Engineer: The target is a DUF3219 family protein from Bacillales, possibly just one domain of it: MAKQVILNGNRIDVYNYKEETVAEKGEQAIHLSFDFKVSHQEYHDITTLLYDLYFDVSVPEDALEFRGMIDKYYTSLTNLYEEDAVGEFHLELKETDGEED

The starting antibody Fv, numbered sequentially along each chain, is: VH: EVQLVESGGGLVQPGRSLRLSCTTSGFTHPLTTDSWFRQAPGKGLEWVGFIRDKAAGYTAEYAAFVKGRFTISRDDSRSIAYLQMTSLKPEDTAVYYCSRTHRFHPEFEYWGQGTLVTVSS VL: DILMTQTPLSLSVTPGQPASISCKSSQSIVNQFGVTLLYWYLQKPGQSPQLLIYEVSKRASGVPERFSGSGSGTDFTLKIRRVEAEDVGVYYCMQSLQTPYTFGQGTKVEIK

Analyst: All structures and binding changes here are computed predictions, not lab measurements.

Engineer: The first mutant combines heavy T32N, A55P and H102Y with light Q32S. Heavy Thr32 has no steady contact, Ala55 pairs backbones with target Tyr73, and His102 packs against target Tyr51. Light Gln32 hydrogen-bonds to target Thr75 and touches Leu80. Gain, loss, or wash?

Analyst: A predicted loss, with no reliable pose. Proline lacks a backbone NH, which could upset the Tyr73 pairing, but the four swaps can't be separated.

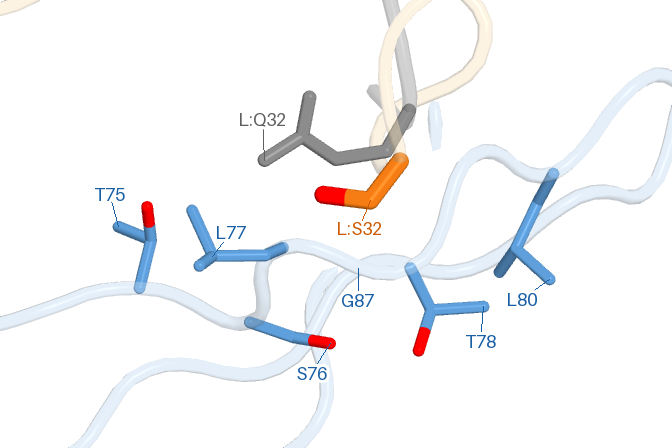
Light Q32S near target Thr75, Leu80 and Gly87, with the old side chain gray, the new one orange and target residues blue. In every panel, a dashed line is a polar contact in that particular model; only those that persist from model to model count as bonds in the text.

Engineer: Does heavy H102W alone gain or lose affinity? That is the CDR-H3 histidine against target Tyr51.

Analyst: It is predicted to lose affinity, and its placement is uncertain. Tryptophan may be too bulky beside that helix.

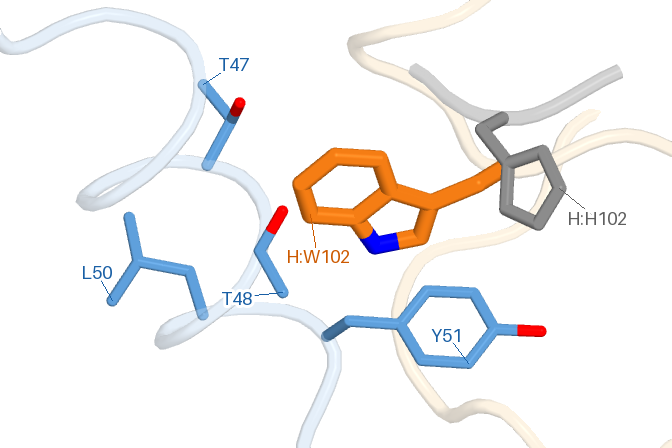
Heavy H102W with target Thr47, Leu50 and Tyr51.

Engineer: Heavy His105, also in CDR-H3, hydrogen-bonds to target Thr47 and Tyr51 and packs against the latter. Characterise H105N.

Analyst: Impaired binding is predicted, without a dependable pose. Asparagine can hydrogen-bond, but may be too short to reach the same partners.

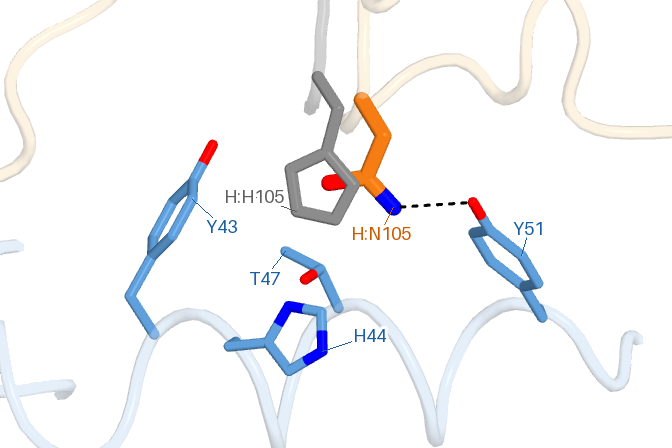
Heavy H105N with target Tyr43, Thr47 and Tyr51.

Engineer: Light Asn31, in CDR-L1, only grazes target Tyr43 and Leu80. Does N31D favour or disfavour binding?

Analyst: It strongly disfavours predicted binding, and no clear pose emerges. Such faint contacts don't explain that. The added charge may be unwelcome near an acidic target.

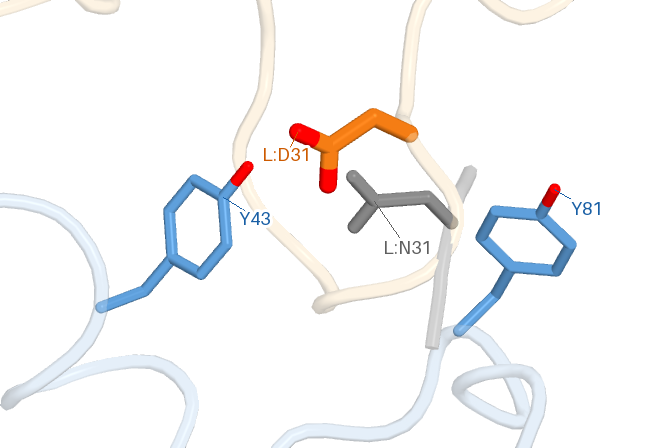
Light N31D with target Tyr43 and Tyr81.

Engineer: Next come light V30H, Q32F, F33I and G34S. Val30 has no steady contact, and Gln32 bonds to target Thr75. Phe33 nestles among target Val38, Tyr43, Thr75, Gly87 and Phe89, and both its backbone and Gly34's hydrogen-bond to target His40. Does this strengthen binding?

Analyst: No, predicted binding gets weaker and the pose is unresolved. Much of CDR-L1 changes at once, so no single swap takes the blame.

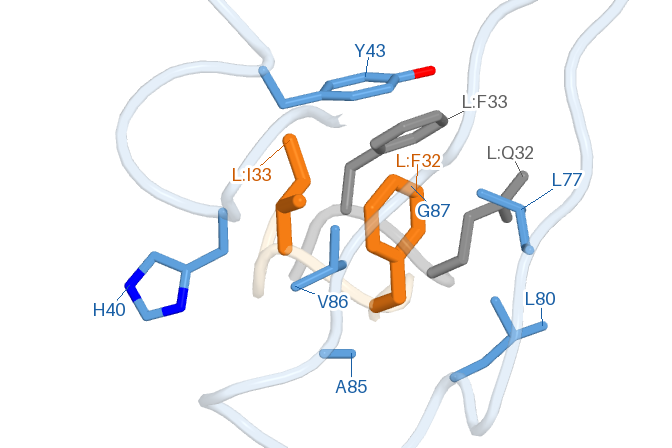
Light Q32F and F33I with target His40, Tyr43, Leu80 and Gly87.

Engineer: Quick check on light Q32D, replacing the glutamine that reaches target Thr75 and Leu80: gain, loss, or wash?

Analyst: A computed loss, with no trustworthy pose. Aspartate is shorter and has no side-chain donor, so it may miss Thr75.

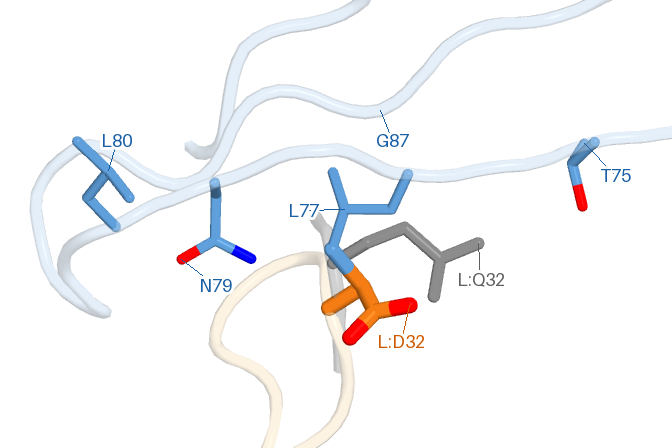
Light Q32D with target Thr75, Leu77 and Leu80.

Engineer: Take heavy R103L and F104I with light F33L and G34D. Arg103 bonds to and lies against target Tyr73. Phe104 packs among target Thr47, Leu50, Tyr73, Thr75 and Phe89, with a backbone bond to Tyr43. The light pair holds target His40, with Phe33 against Tyr43 and Phe89. Is affinity gained or lost?

Analyst: Lost, by prediction, and the complex is poorly defined. Removing both phenylalanines plausibly underfills a hydrophobic surface, though the other swaps may contribute.

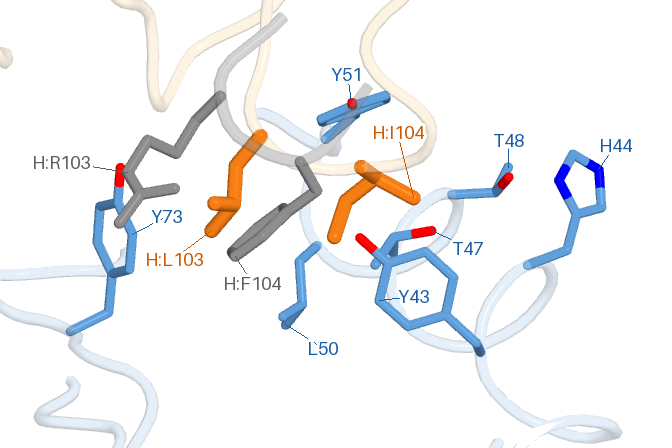
Heavy F104I and R103L, laid onto the earlier design's pose, with target Thr47, Leu50, Tyr51 and Tyr73.

Engineer: How would you characterise light G34P? The glycine's contact is that backbone bond to target His40.

Analyst: Predicted binding is essentially unchanged, so the starting design remains the current lead. Proline makes no steady contact. The bond may be dispensable, or a stiffer loop may compensate.

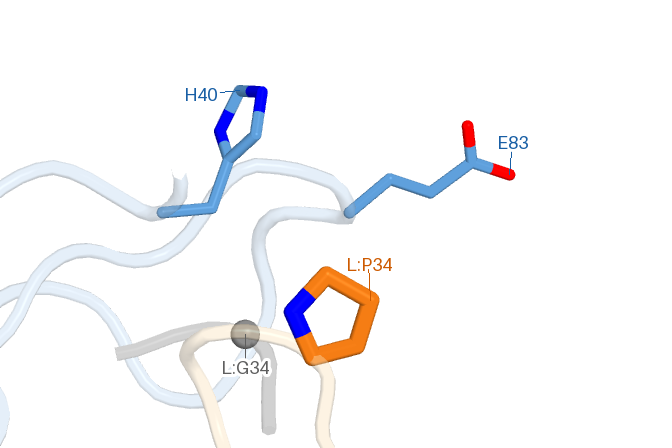
Light G34P with target His40 and Glu83.

Engineer: Comment on heavy H105V, replacing the histidine bonded to target Thr47 and Tyr51.

Analyst: It is expected to disfavour binding, and gives no firm pose. Valine's side chain can't hydrogen-bond and, like asparagine's, is short. Reach and polarity may both matter.

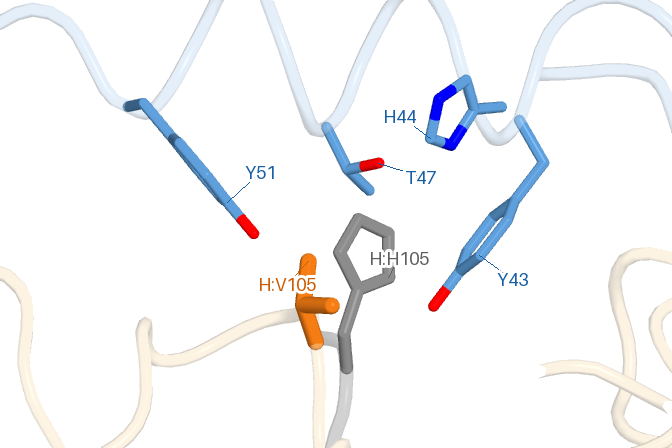
Heavy H105V with target Tyr43, Thr47 and Tyr51.

Engineer: Does light F33I alone strengthen binding? That ring sits among target Val38, Tyr43, Gly87 and Phe89.

Analyst: No, predicted binding gets much weaker, with no credible pose. Isoleucine is hydrophobic too, so shape probably matters: a flat ring can lie over a glycine and against aromatic neighbours as a branched chain cannot.

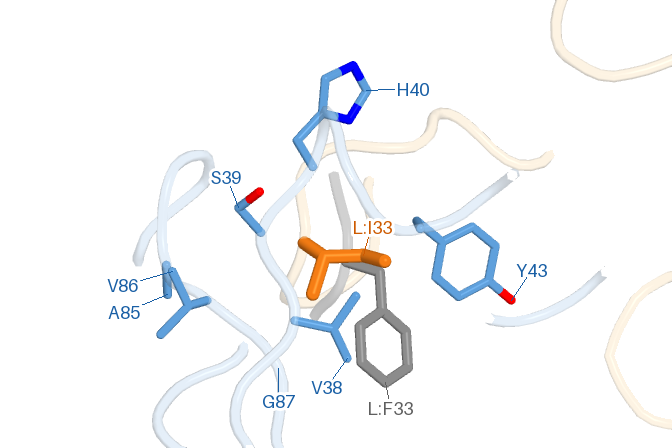
Light F33I, laid onto the earlier design's pose, with target Val38, His40, Tyr43 and Gly87.

Engineer: And light Q32F by itself, at the contact with target Thr75 and Leu80: gain, loss, or wash?

Analyst: A predicted loss, with uncertain docking. Phenylalanine gives up the side-chain hydrogen bond and adds rigid bulk. Together with aspartate, that suggests a preference for something long, flexible and polar.

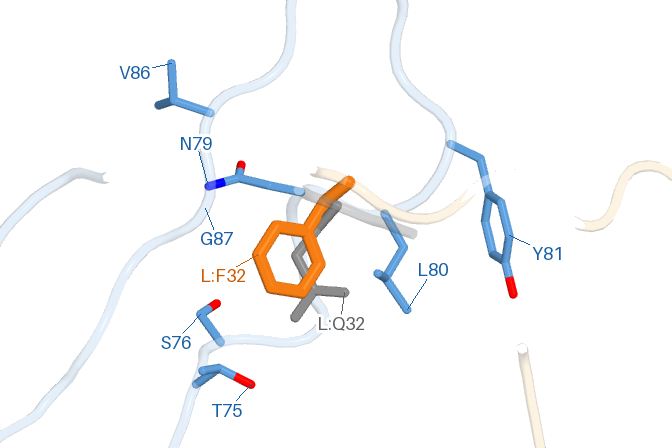
Light Q32F with target Thr75, Leu80 and Gly87.

Engineer: Heavy Arg103 hydrogen-bonds to target Tyr73 and packs against it. Does R103S gain or lose affinity?

Analyst: It gains a great deal of predicted affinity and becomes the current lead. Serine keeps a hydrogen bond to Tyr73 without the packing. Heavy Leu31 and Phe104 now pack against target Tyr51, and Phe104 adds a backbone bond to it. Shedding arginine's bulk probably lets the loops settle closer to the helix.

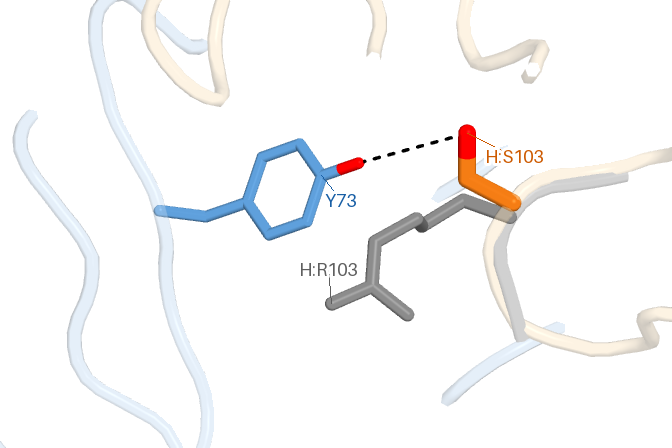
Heavy R103S with target Tyr73.

Engineer: In that lead, heavy His105 both bonds to and packs against target Thr47 and Tyr51. Characterise H105E.

Analyst: Computed binding is about the same, so the lead keeps histidine. Glutamate retains both hydrogen bonds and the Tyr51 packing. It may have the reach that asparagine and valine lack, although those swaps were made with Arg103 still present.

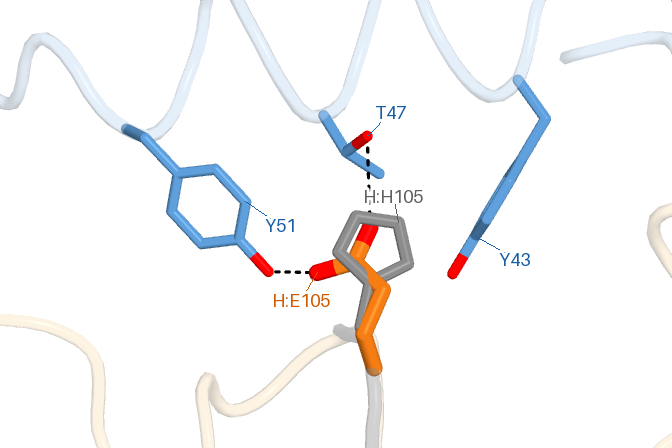
Heavy H105E with target Tyr43, Thr47 and Tyr51.

Engineer: Heavy His29, in CDR-H1, rests against target Tyr51. Does H29N favour or disfavour binding?

Analyst: It favours predicted binding and joins R103S in the current lead. Asparagine hydrogen-bonds to the Tyr51 backbone, and heavy Leu31 picks up target Leu53. A compact amide likely suits the end of this helix, where backbone groups are free to pair.

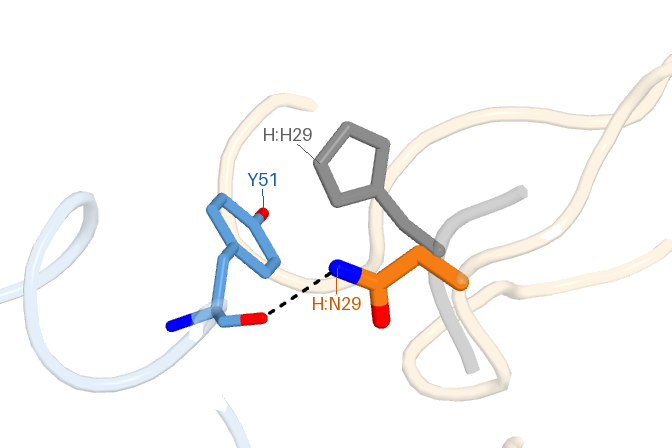
Heavy H29N with target Tyr51.

Engineer: Now heavy P30Q, L31M, A55I and F104P. Pro30 touches target Leu53, Leu31 touches Tyr51 and Leu53, and Ala55 pairs with Tyr73. Phe104 fills the space among target Thr47, Leu50, Tyr51, Tyr73 and Phe89, with backbone bonds to Tyr43 and Tyr51. Is binding strengthened?

Analyst: No, it is predicted to be far weaker, with no convincing pose. F104P is a natural suspect, since it removes both the aromatic ring and a backbone NH, but it isn't tested alone.

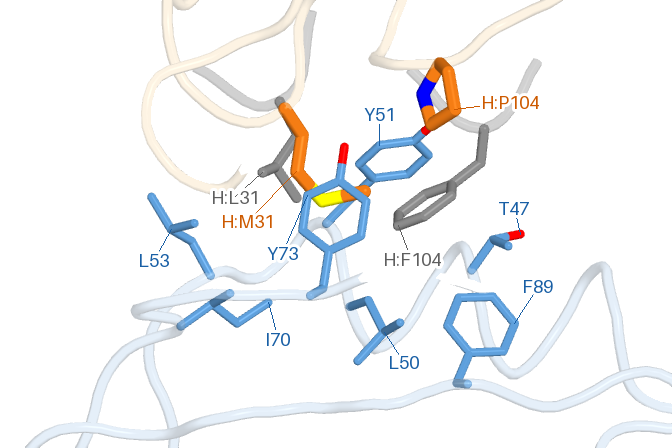
Heavy F104P and L31M, laid onto the earlier design's pose, with target Leu50, Tyr51, Leu53, Tyr73 and Phe89.

Engineer: Consider heavy A55L and H105E with light Q32E and L97V. In the current lead, Ala55 in CDR-H2 touches and pairs with target Tyr73, while His105 touches target Tyr43 and bonds to Thr47. Gln32 bonds to target Thr75 and the Gly87 backbone, and packs against Leu77 and Gly87. Leu97 in CDR-L3 has no steady contact. Gain, loss, or wash?

Analyst: A predicted gain, and all four carry forward. Leu55 keeps the Tyr73 contacts and adds packing on target Ile70 and Asp71, while heavy Leu31 reaches Tyr73. Glu105 now only packs against target Tyr51. Glu32 keeps its packing but loses its hydrogen bonds, Val97 makes no steady contact, and light Val35 leaves target Tyr43.

Leucine's extra coverage of the target strand is a plausible cause, and H105E alone was neutral earlier, but the credit belongs to the set.

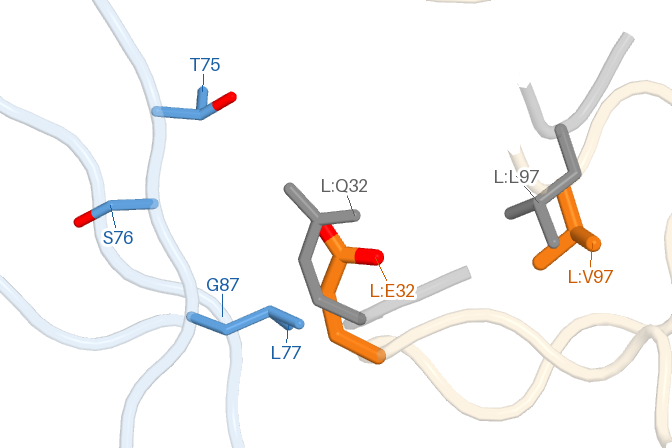
Light Q32E and L97V with target Thr75, Leu77 and Gly87.

Engineer: Which design is best overall?

Analyst: That last mutant, carrying heavy H29N, A55L, R103S and H105E with light Q32E and L97V. Its modelled interface is confident, and its predicted binding is far better than the start's. Its sequence is: VH: EVQLVESGGGLVQPGRSLRLSCTTSGFTNPLTTDSWFRQAPGKGLEWVGFIRDKLAGYTAEYAAFVKGRFTISRDDSRSIAYLQMTSLKPEDTAVYYCSRTHSFEPEFEYWGQGTLVTVSS VL: DILMTQTPLSLSVTPGQPASISCKSSQSIVNEFGVTLLYWYLQKPGQSPQLLIYEVSKRASGVPERFSGSGSGTDFTLKIRRVEAEDVGVYYCMQSVQTPYTFGQGTKVEIK

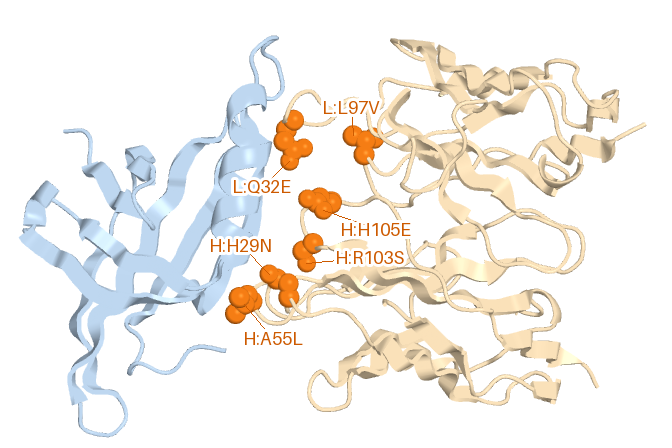
The whole final complex, with the target pale blue, the binder pale orange and side chains that differ from the start as orange spheres.

Engineer: What does this target want from a binder?

Analyst: The predictions favour two aromatic anchors. Light Phe33 lies among target Val38, Tyr43, Gly87 and Phe89, and heavy Phe104 among Thr47, Leu50, Tyr51, Tyr73 and Phe89. The case for Phe33 is firmer, because Phe104 is only replaced in combinations.

Around target Tyr51, they favour a compact amide at heavy 29, histidine over tryptophan at 102, and histidine or glutamate at 105, with heavy Pro30 and Leu31 covering target Leu53. Near target Tyr73, they favour small, polar serine at heavy 103, and leucine fits at heavy 55 with the backbone pairing intact. Light 32 seems to suit glutamine or, in combination, glutamate.

The predictions argue most strongly against isoleucine at light 33, aspartate at light 31 and keeping arginine at heavy 103. They also disfavour short side chains at heavy 105, and aspartate or phenylalanine at light 32.